Designing a nanobody against a DUF424 domain protein

The target is a DUF424 domain-containing protein from an unclassified member of Candidatus Micrarchaeota, and the sequence used may cover just one domain of it.

Target sequence: MKTTSARSDDMYLKLHEQGKDRVIALCDRELLGGIFKQGQLCLDLKKHRSFYEGELCTEEEAMPKLEGFASINAVGKKSISFLKKAGLLKGLGILIQGVPHAQVYRVKI

Starting nanobody, 113 residues: QVQLVESGGGLVQPGRSLRLSCAASGYSVFAYQNAWYRQAPGKQRELVASILPAGSTIYADSVKGRFTISRDNGKNTVYLQMNSLKPEDTAVYYCNVAGGDYWGQGTQVTVSS

In silico complex, binder last:
């Protein structure tokens, strides 16, 4: 266990593995359990809490955990910013009630 | 390498049900967004339903409450349960991954008395 800066605990990170496929969920700490709607779009982090609620990580702690991902599913400005800094995402994905939501695939189909 | 094979279509009377299957290979249905589209004669292909890796689903308004998308990650298969079928649901149904270029040959659904 390593000490972190005063900005630790910015994101939840959860690794989901099935066979060789690593699916990573990232969610800004403050968004978990929220429900965000805009038009016909719904981002329900209460219903899908178990997909996103993993280990609280700083960016420094999260970076090595991204190794070998098949896909990353990210919610929130902090999580999206982290992926942009890591060179894995351009833009903001889809905004739902001001909350960005994006999916990143290692191999684009 | 990516292949999608739809099955389960047929001719049914209004009000009946059908279950479509999409057997996927070359990728994991667990790791990617999967979707069903349909195309009626003379119309553009339209989204029917999608399921995200998180398990969340999106439906076209015309099918909401009647159709259910699901997946079986162990069988690498995506399903579309179609209840209370109407003549306007008549179309060729296609599965698709991540909005990309891979499509199956489709399966015909015809709802007619």
């Amino acid at each position: 266990m390593k000490t972190t800066s005063a900005r630790s605990d910015d994101m939840y990170l959860k690794l989901h593995e099935q066979g060789k496929d690593r699916v990573i969920a990232l969610c800004d700490r403050e968004l978990l359990g929220g429900i965000f709607k805009q038009g016909q779009l719904c981002l329900d982090l209460k219903k899908h809490r178990s997909f996103y609620e993993g280990e609280l990580c700083t960016e420094e702690e999260a970076m090595p955990k991204l190794e070998g991902f098949a896909s990353i599913n990210a919610v929130g400005k902090k999580s999206i910013s982290f992926l942009k800094k890591a060179g894995l995402l351009k833009g903001l994905g889809i905004l739902i009630q001001g909350v960005p939501h994006a999916q990143v695939y290692r191999v684009k189909i | 390498q990516v292949q999608l094979v739809e099955s389960g279509g047929g001719l049914v009377q209004p009000g009946r049900s059908l279950r479509l299957s999409c057997a996927a290979s070359g990728y994991s249905v667990f790791a990617y967004q999967n979707a069903w589209y349909r195309q009626a004669p003379g119309k553009q292909r339209e989204l029917v339903a999608s399921i995200l890796p998180a398990g969340s689903t999106i439906y076209a308004d015309s099918v909401k409450g009647r159709f259910t998308i699901s997946r079986d990650n162990g069988k690498n298969t995506v399903y579309l349960q179609m209840n209370s079928l109407k003549p306007e649901d008549t179309a060729v149904y296609y599965c698709n991954v991540a909005g990309g270029d891979y499509w199956g040959q489709g399966t015909q659904v015809t709802v007619s008395s």

The site on the target is largely polar. Its strands present His16, Glu17, Gln18, Asp21, Val23, Ser71, Asn73, Gln103 and Tyr105, while His48 and Ala70 lie in loops and Phe51 and Tyr52 are helical. Both chains are numbered sequentially, without an antibody numbering scheme.

All structures here are computed, and each change in binding reflects how a prediction model rates the interface, with nothing measured. Substitutions are always in the nanobody, mostly in its binding loops, CDR1, CDR2 and CDR3. Each variant is built on and compared with the baseline, the best design so far.

1. Q: What happens with L52D, P53N and S56A in CDR2, together with G99L in CDR3? A: The set is predicted to strengthen binding and becomes the baseline. Where Pro53 only rested against target Asn73, the new Asn53 hydrogen-bonds to the target's Ser71, Asn73 and Gln103 and also lies against its Val23. Asp52 bonds to target Gln103, which the leucine only grazed. Ala56 settles against target His48, and Leu99 reaches target Tyr105, which the glycine did not. Nanobody Ser28 gains a hydrogen bond to target Asp21, although Tyr32 and Gln33 lose theirs to the target backbone. Matching polar side chains to a polar patch is a plausible source of the gain, but no substitution is tested alone.

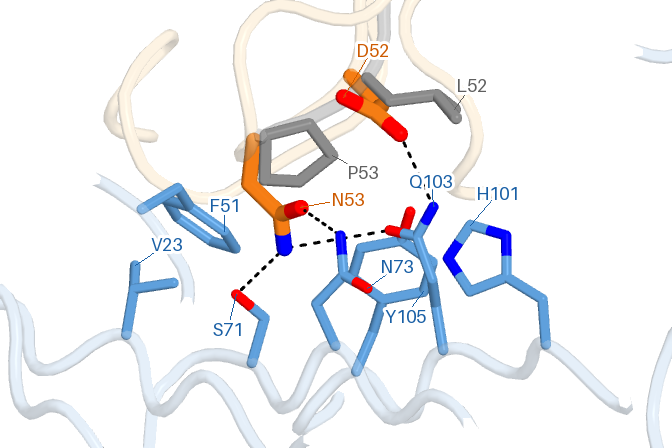
P53N and L52D near target Ser71, Asn73 and Gln103, with old side chains gray, new ones orange and target residues blue. Dashes in these pictures mark polar contacts in a single prediction; the text follows the consensus of the predictions, so the two can differ.

2. Q: How does CDR2 respond to D52Q, N53Q, A54N and G55Q? A: This variant comes out behind in the prediction. Gln53 keeps the asparagine's hydrogen-bond partners, Gln52 switches from target Gln103 to target Asn73, and Asn54 adds a bond to target Tyr52. Gln55, like the glycine, only brushes target His48. The contacts do not explain the loss, though longer, more flexible side chains may cost more to hold in place.

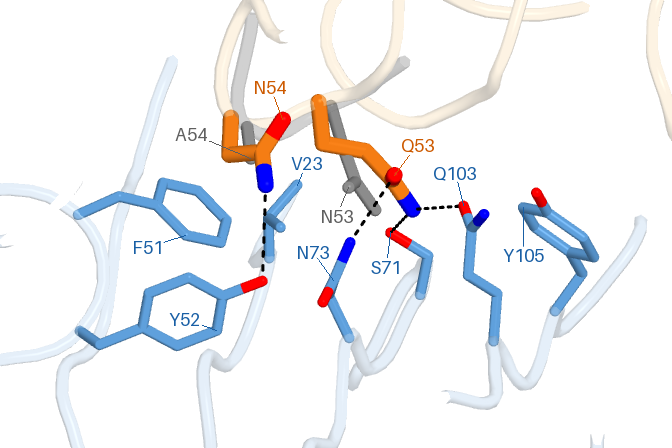
N53Q and A54N with target Phe51, Tyr52, Ser71, Asn73 and Gln103.

3. Q: What about Y27F and S28Y in CDR1, with D52L in CDR2? A: The predicted loss is large. The model cannot place this variant reliably, so only the old contacts can guide us. Nanobody Tyr27 has no stable partner, but Ser28 bonds to target Asp21 and Asp52 to target Gln103. A bulky tyrosine may not fit where the serine does, and leucine's side chain cannot hydrogen-bond.

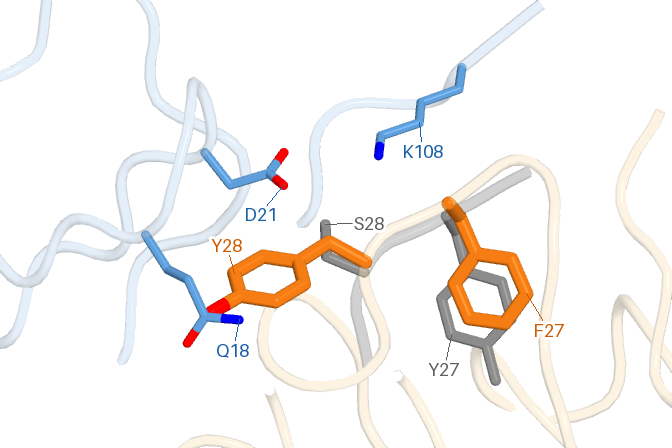
S28Y and Y27F, overlaid on the baseline pose, near target Gln18, Asp21 and Lys108.

4. Q: Where do F30I and Q33I in CDR1, plus N53T in CDR2, lead? A: They are predicted to weaken binding. Ile30 still touches the target's Gln18 and Val23 but gives up His16 and Glu17, which the broader phenyl ring covers. Thr53 keeps bonds to the target's Asn73 and Gln103 but no longer engages its Ser71 or Val23. Ile33 gains contact with target Gln103 and Tyr105, and CDR1 sits closer against target Asp21, yet these additions apparently do not make up for the shorter reach at 30 and 53.

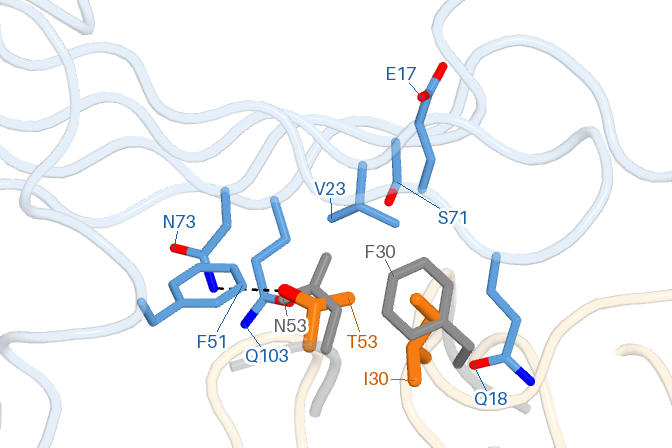
N53T and F30I with target Glu17, Gln18, Val23, Ser71, Asn73 and Gln103.

5. Q: What follows from one substitution in each loop, Y32A, A56P and L99T? A: This is expected to be a much weaker binder, and its position on the target is uncertain. In the baseline, nanobody Tyr32 and Leu99 both lean on target Tyr105, so shrinking them probably strips cover from that ring. Proline may also constrain the backbone where Ala56 meets target His48.

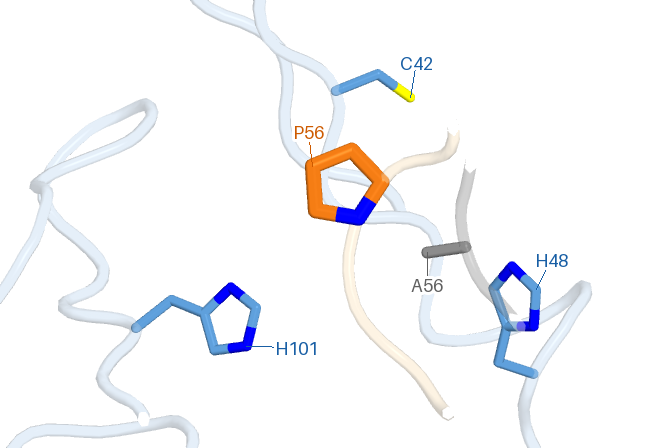
A56P, overlaid on the baseline pose, beside target Cys42, His48 and His101.

6. Q: How does CDR2 fare with D52T, N53I, G55T and A56Y? A: It falls far behind in the prediction, without a dependable docking arrangement. Isoleucine cannot reproduce the side-chain hydrogen bonds from nanobody Asn53 to the target's Ser71, Asn73 and Gln103. Threonine and tyrosine also add bulk at 55 and 56, close to target His48, and either change could contribute.

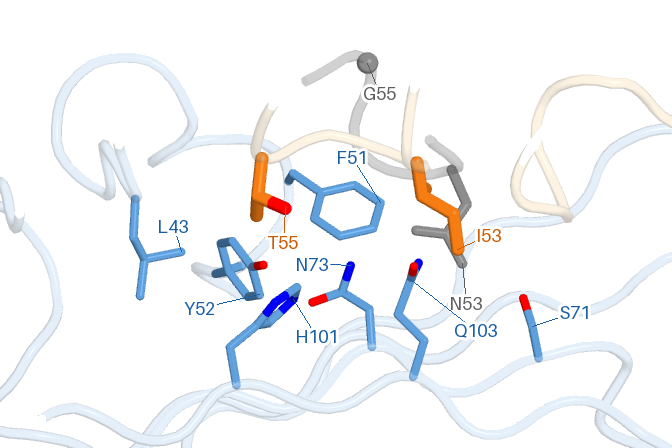
N53I and G55T with target Phe51, Tyr52, Ser71, Asn73 and Gln103.

7. Q: What do S28V and A31I in CDR1 do alongside D52G and N53F in CDR2? A: They are predicted to be strongly deleterious, and no trustworthy complex emerges. The variant removes the nanobody's polar groups facing target Asp21 and Gln103. It also enlarges nanobody Ala31, whose backbone bonds to target Ser71, an approach that a branched side chain might obstruct.

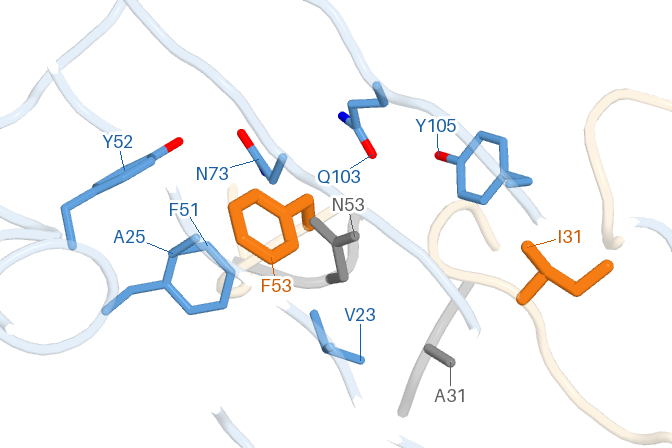
N53F and A31I, overlaid on the baseline pose, near target Val23, Phe51, Asn73 and Tyr105.

8. Q: What is the effect of S28R, D52Y, G55T and L99Y, spread over all three loops? A: Binding is predicted to weaken sharply. Arginine could in principle pair with target Asp21, the partner of nanobody Ser28, but the modelled placement is too doubtful to support that. Every replacement is larger than the original, including those facing target Gln103 and Tyr105, so crowding is one possibility.

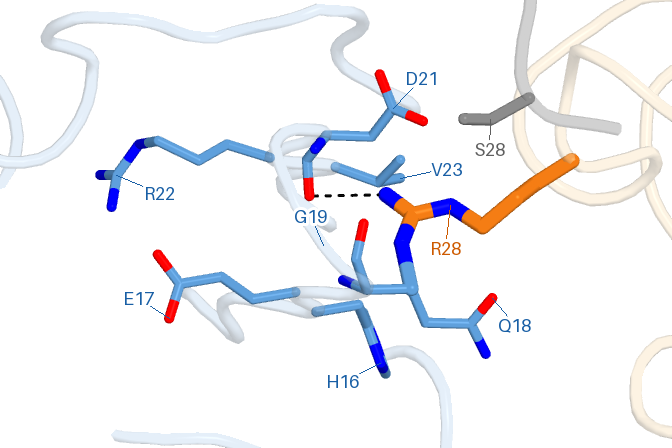
S28R with target Gln18, Gly19, Asp21 and Arg22.

9. Q: What if D52L and N53P restore the starting residues in CDR2, joined by A56L? A: The result is a large predicted loss. Leu52 and Pro53 both touch target Gln103, but the hydrogen bonds from these positions vanish. Leu56 still meets target His48, while nanobody Ala54 loses its backbone bond to that histidine. Nanobody Gln33 regains its backbone bond to target Tyr105 without rescuing the variant. This supports the value of the Asp52 and Asn53 pair, although A56L may share responsibility.

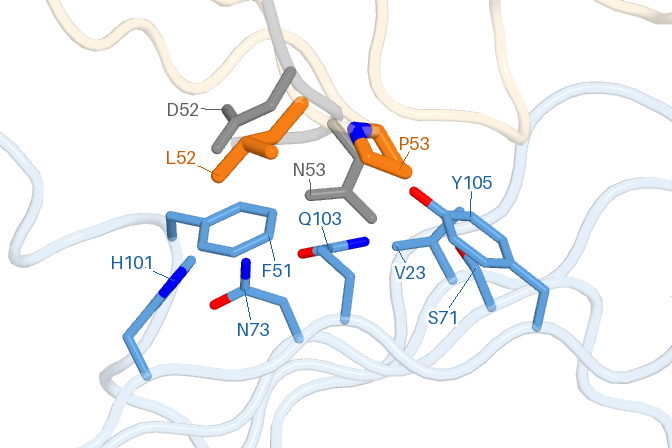
N53P and D52L with target Val23, Ser71, Asn73 and Gln103.

10. Q: How do S28M and F30L in CDR1, N53D in CDR2 and L99F in CDR3 compare with the baseline? A: They come out far behind in the prediction, with the binding geometry unresolved. Aspartate has nearly the shape of asparagine, but it carries a charge and cannot donate a hydrogen bond, which may matter among the target's Ser71, Asn73 and Gln103. Methionine also drops the hydroxyl facing target Asp21, and leucine offers less surface than nanobody Phe30.

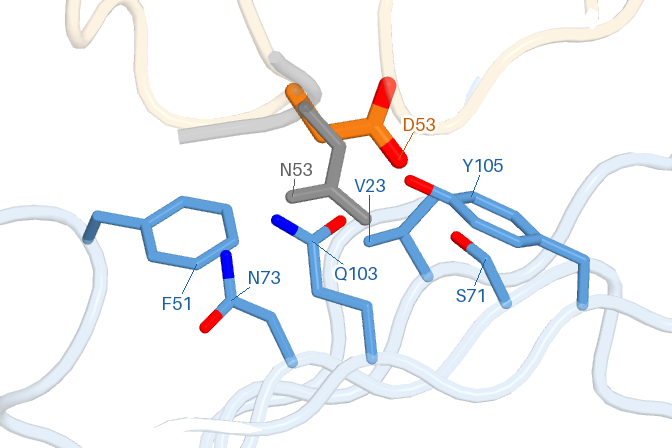
N53D, overlaid on the baseline pose, among target Ser71, Asn73 and Gln103.

11. Q: What comes of Y27P, F30I and Y32F in CDR1, with A56S in CDR2? A: A much weaker binder is expected, and the model finds no convincing fit. Y32F keeps a ring for target Tyr105, and A56S is a small change beside target His48. F30I recurs from variant 4, where it covers less of the target strand, and proline at 27 might reshape the loop. The cause cannot be separated out.

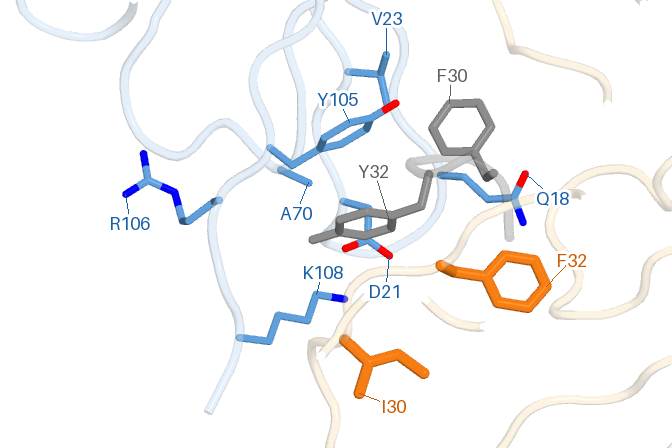
F30I and Y32F, overlaid on the baseline pose, near target Gln18, Val23, Ala70 and Tyr105.

12. Q: What does Y32T in CDR1 do in combination with D52S and N53L in CDR2? A: The combination is predicted to be highly deleterious, leaving the nanobody's orientation unclear. Leucine is close to asparagine in size but has no amide for the target's Ser71, Asn73 and Gln103. Serine may be too short to replace Asp52 at target Gln103, and threonine offers target Tyr105 no aromatic surface.

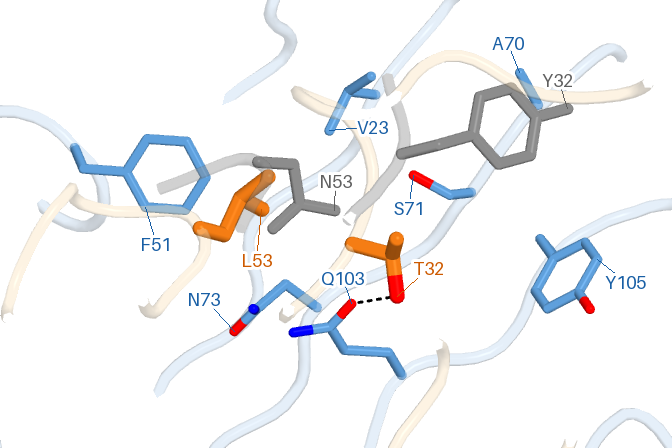
N53L and Y32T with target Ser71, Asn73, Gln103 and Tyr105.

13. Q: And S28F and Y32R in CDR1, with N53W and A54T in CDR2? A: These bring a steep predicted loss and no well-defined complex. Large rings replace the compact nanobody side chains that bond to target Asp21 and to the patch around target Asn73. Tryptophan may simply lack room there, especially as the neighboring Ala54, which lies against target Phe51, grows too.

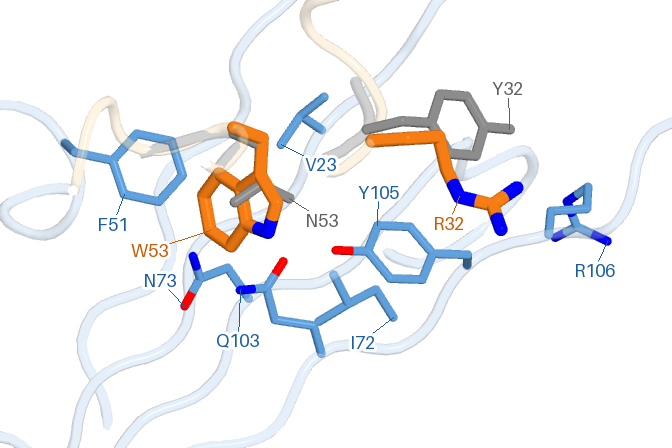
N53W and Y32R, overlaid on the baseline pose, near target Phe51, Asn73, Gln103 and Tyr105.

14. Q: How does the design respond to Y27D and Y32Q in CDR1, with N53R and A54F in CDR2? A: Predicted binding weakens greatly, and the docking is unreliable. Arginine can donate hydrogen bonds, but it is much longer than nanobody Asn53 and may overshoot the target's Ser71, Asn73 and Gln103. The variant also removes the ring facing target Tyr105 and adds one where a methyl group meets target Phe51.

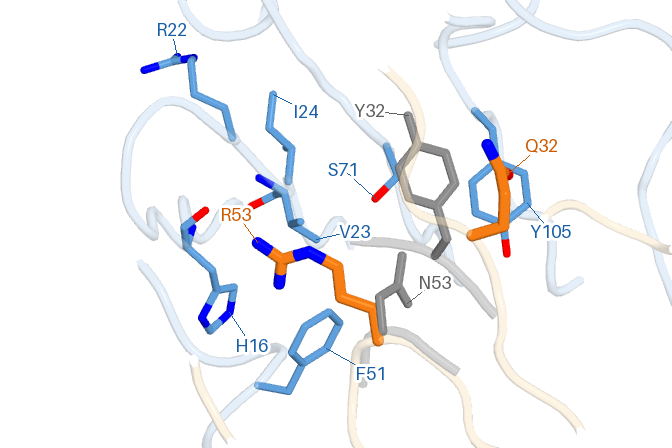
N53R and Y32Q, overlaid on the baseline pose, near target Val23, Phe51, Ser71 and Tyr105.

15. Q: What happens when CDR1 takes G26Q, S28I and Q33R? A: The variant lands far behind in the prediction, with no credible placement. Nanobody Gly26 has no lasting target contact and Gln33 only skims target Tyr105, so the clearest casualty is the bond from Ser28 to target Asp21. Losing glycine's flexibility or accommodating a long, charged arginine could matter as well.

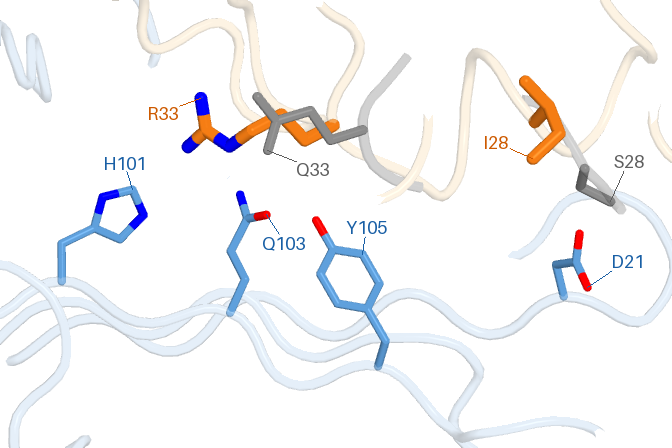
Q33R and S28I with target Asp21, His101, Gln103 and Tyr105.

16. Q: What about Y27Q in CDR1, with G55Y and A56S in CDR2? A: This set is predicted to weaken binding severely, and the model cannot settle on a complex. The old contacts explain little, since nanobody Tyr27 has no regular partner, Gly55 only grazes target His48 and Ala56 rests against it. Perhaps the CDR2 turn needs the backbone freedom of glycine, or Tyr27 supports the shape of CDR1.

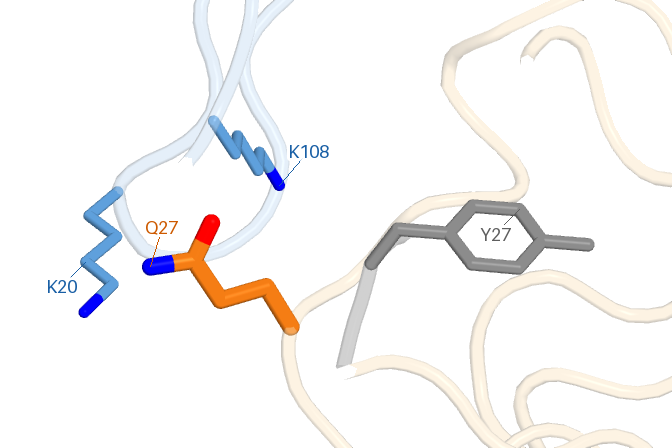
Y27Q, overlaid on the baseline pose, near target Lys20 and Lys108.

17. Q: Where do F30L and Y32R in CDR1, plus D52N and G55P in CDR2, leave the design? A: It is expected to be a far weaker binder, with an uncertain binding mode. Both aromatic contacts of CDR1 are replaced, the one spanning the target's His16, Glu17, Gln18 and Val23 and the one at its Tyr105. Asn52 could still bond to target Gln103 in principle, but proline at 55 may distort the turn just beyond it.

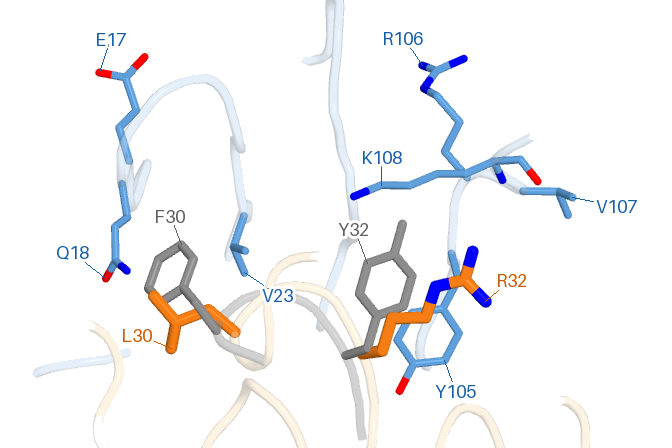
F30L and Y32R, overlaid on the baseline pose, near target Glu17, Gln18, Val23 and Tyr105.

18. Q: What is the effect of Q33G and N34M in CDR1, with D101G in CDR3? A: The set is predicted to be beneficial and is carried forward as the baseline. None of the new residues holds a contact with the target, and of the old ones only Gln33 came near, at target Tyr105. The visible change is at nanobody Tyr32, which now also lies against the target's Ala70 and Ser71. The effect is probably indirect, perhaps letting the loops seat more closely, and cannot be assigned to one substitution.

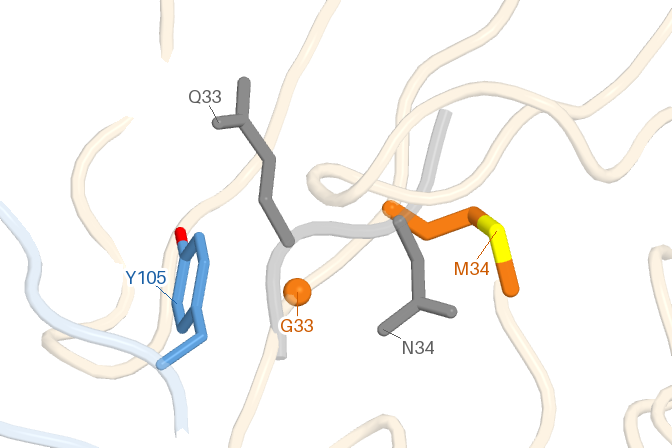
Q33G and N34M with target Tyr105.

19. Q: What do N53P and T57P in CDR2 do together with A98G in CDR3? A: They produce a large predicted loss, and the fit to the target becomes doubtful. Proline at 53 again removes the amide that bonds to the target's Ser71, Asn73 and Gln103. Glycine takes away the methyl group that nanobody Ala98 rests on target Tyr105. Thr57 has no lasting contact, though proline there might disturb the backbone.

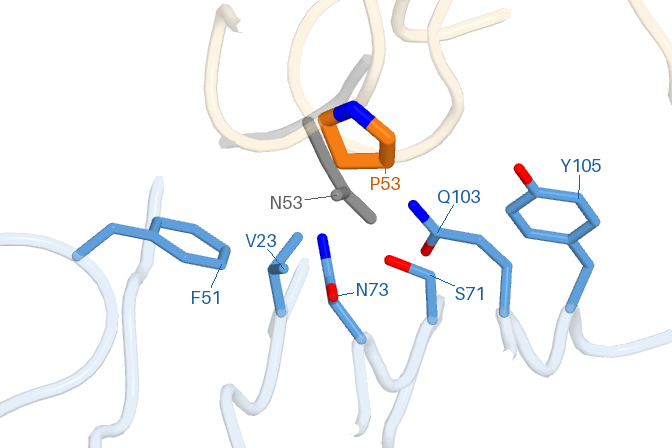
N53P, overlaid on the baseline pose, among target Val23, Ser71, Asn73 and Gln103.

The best design overall is variant 18, carrying Q33G, N34M, L52D, P53N, S56A, G99L and D101G. It is predicted to bind much more strongly than the starting nanobody, with moderate confidence in the modelled interface.

Final sequence: QVQLVESGGGLVQPGRSLRLSCAASGYSVFAYGMAWYRQAPGKQRELVASIDNAGATIYADSVKGRFTISRDNGKNTVYLQMNSLKPEDTAVYYCNVALGGYWGQGTQVTVSS

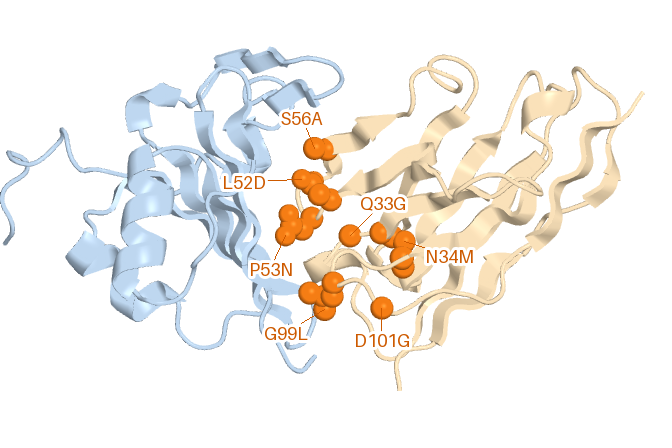
The final complex, with the target pale blue, the nanobody pale orange and side chains that differ from the start as orange spheres.

What does this target want from a binder? Because the substitutions come in groups, the preferences at single positions are inferences. At the center, the predictions favor compact polar side chains: nanobody Asn53 for the target's Ser71, Asn73 and Gln103, and Asp52 for its Gln103. Every variant replacing either falls behind, and among those changing 53, the ones with neutral, polar glutamine or threonine lose least. Small residues at nanobody positions 54 to 56 suit the region around target His48 and Phe51.

In CDR1, the predictions favor Ser28 for target Asp21, a broad Phe30 across the target's His16, Glu17, Gln18 and Val23, and a small Ala31 whose backbone bonds to target Ser71. Nanobody Tyr32, Ala98 and Leu99 supply nonpolar surface around target Tyr105, and the backbone of the nanobody's framework Asn73 bonds to target Gln18. Gly33, Met34 and Gly101 in the nanobody are favored as a group, apparently for indirect reasons.

The predictions argue against hydrophobic or bulky replacements at nanobody positions 28, 52 and 53, added bulk or proline in the CDR2 turn, and loss of the aromatic rings at 30 and 32.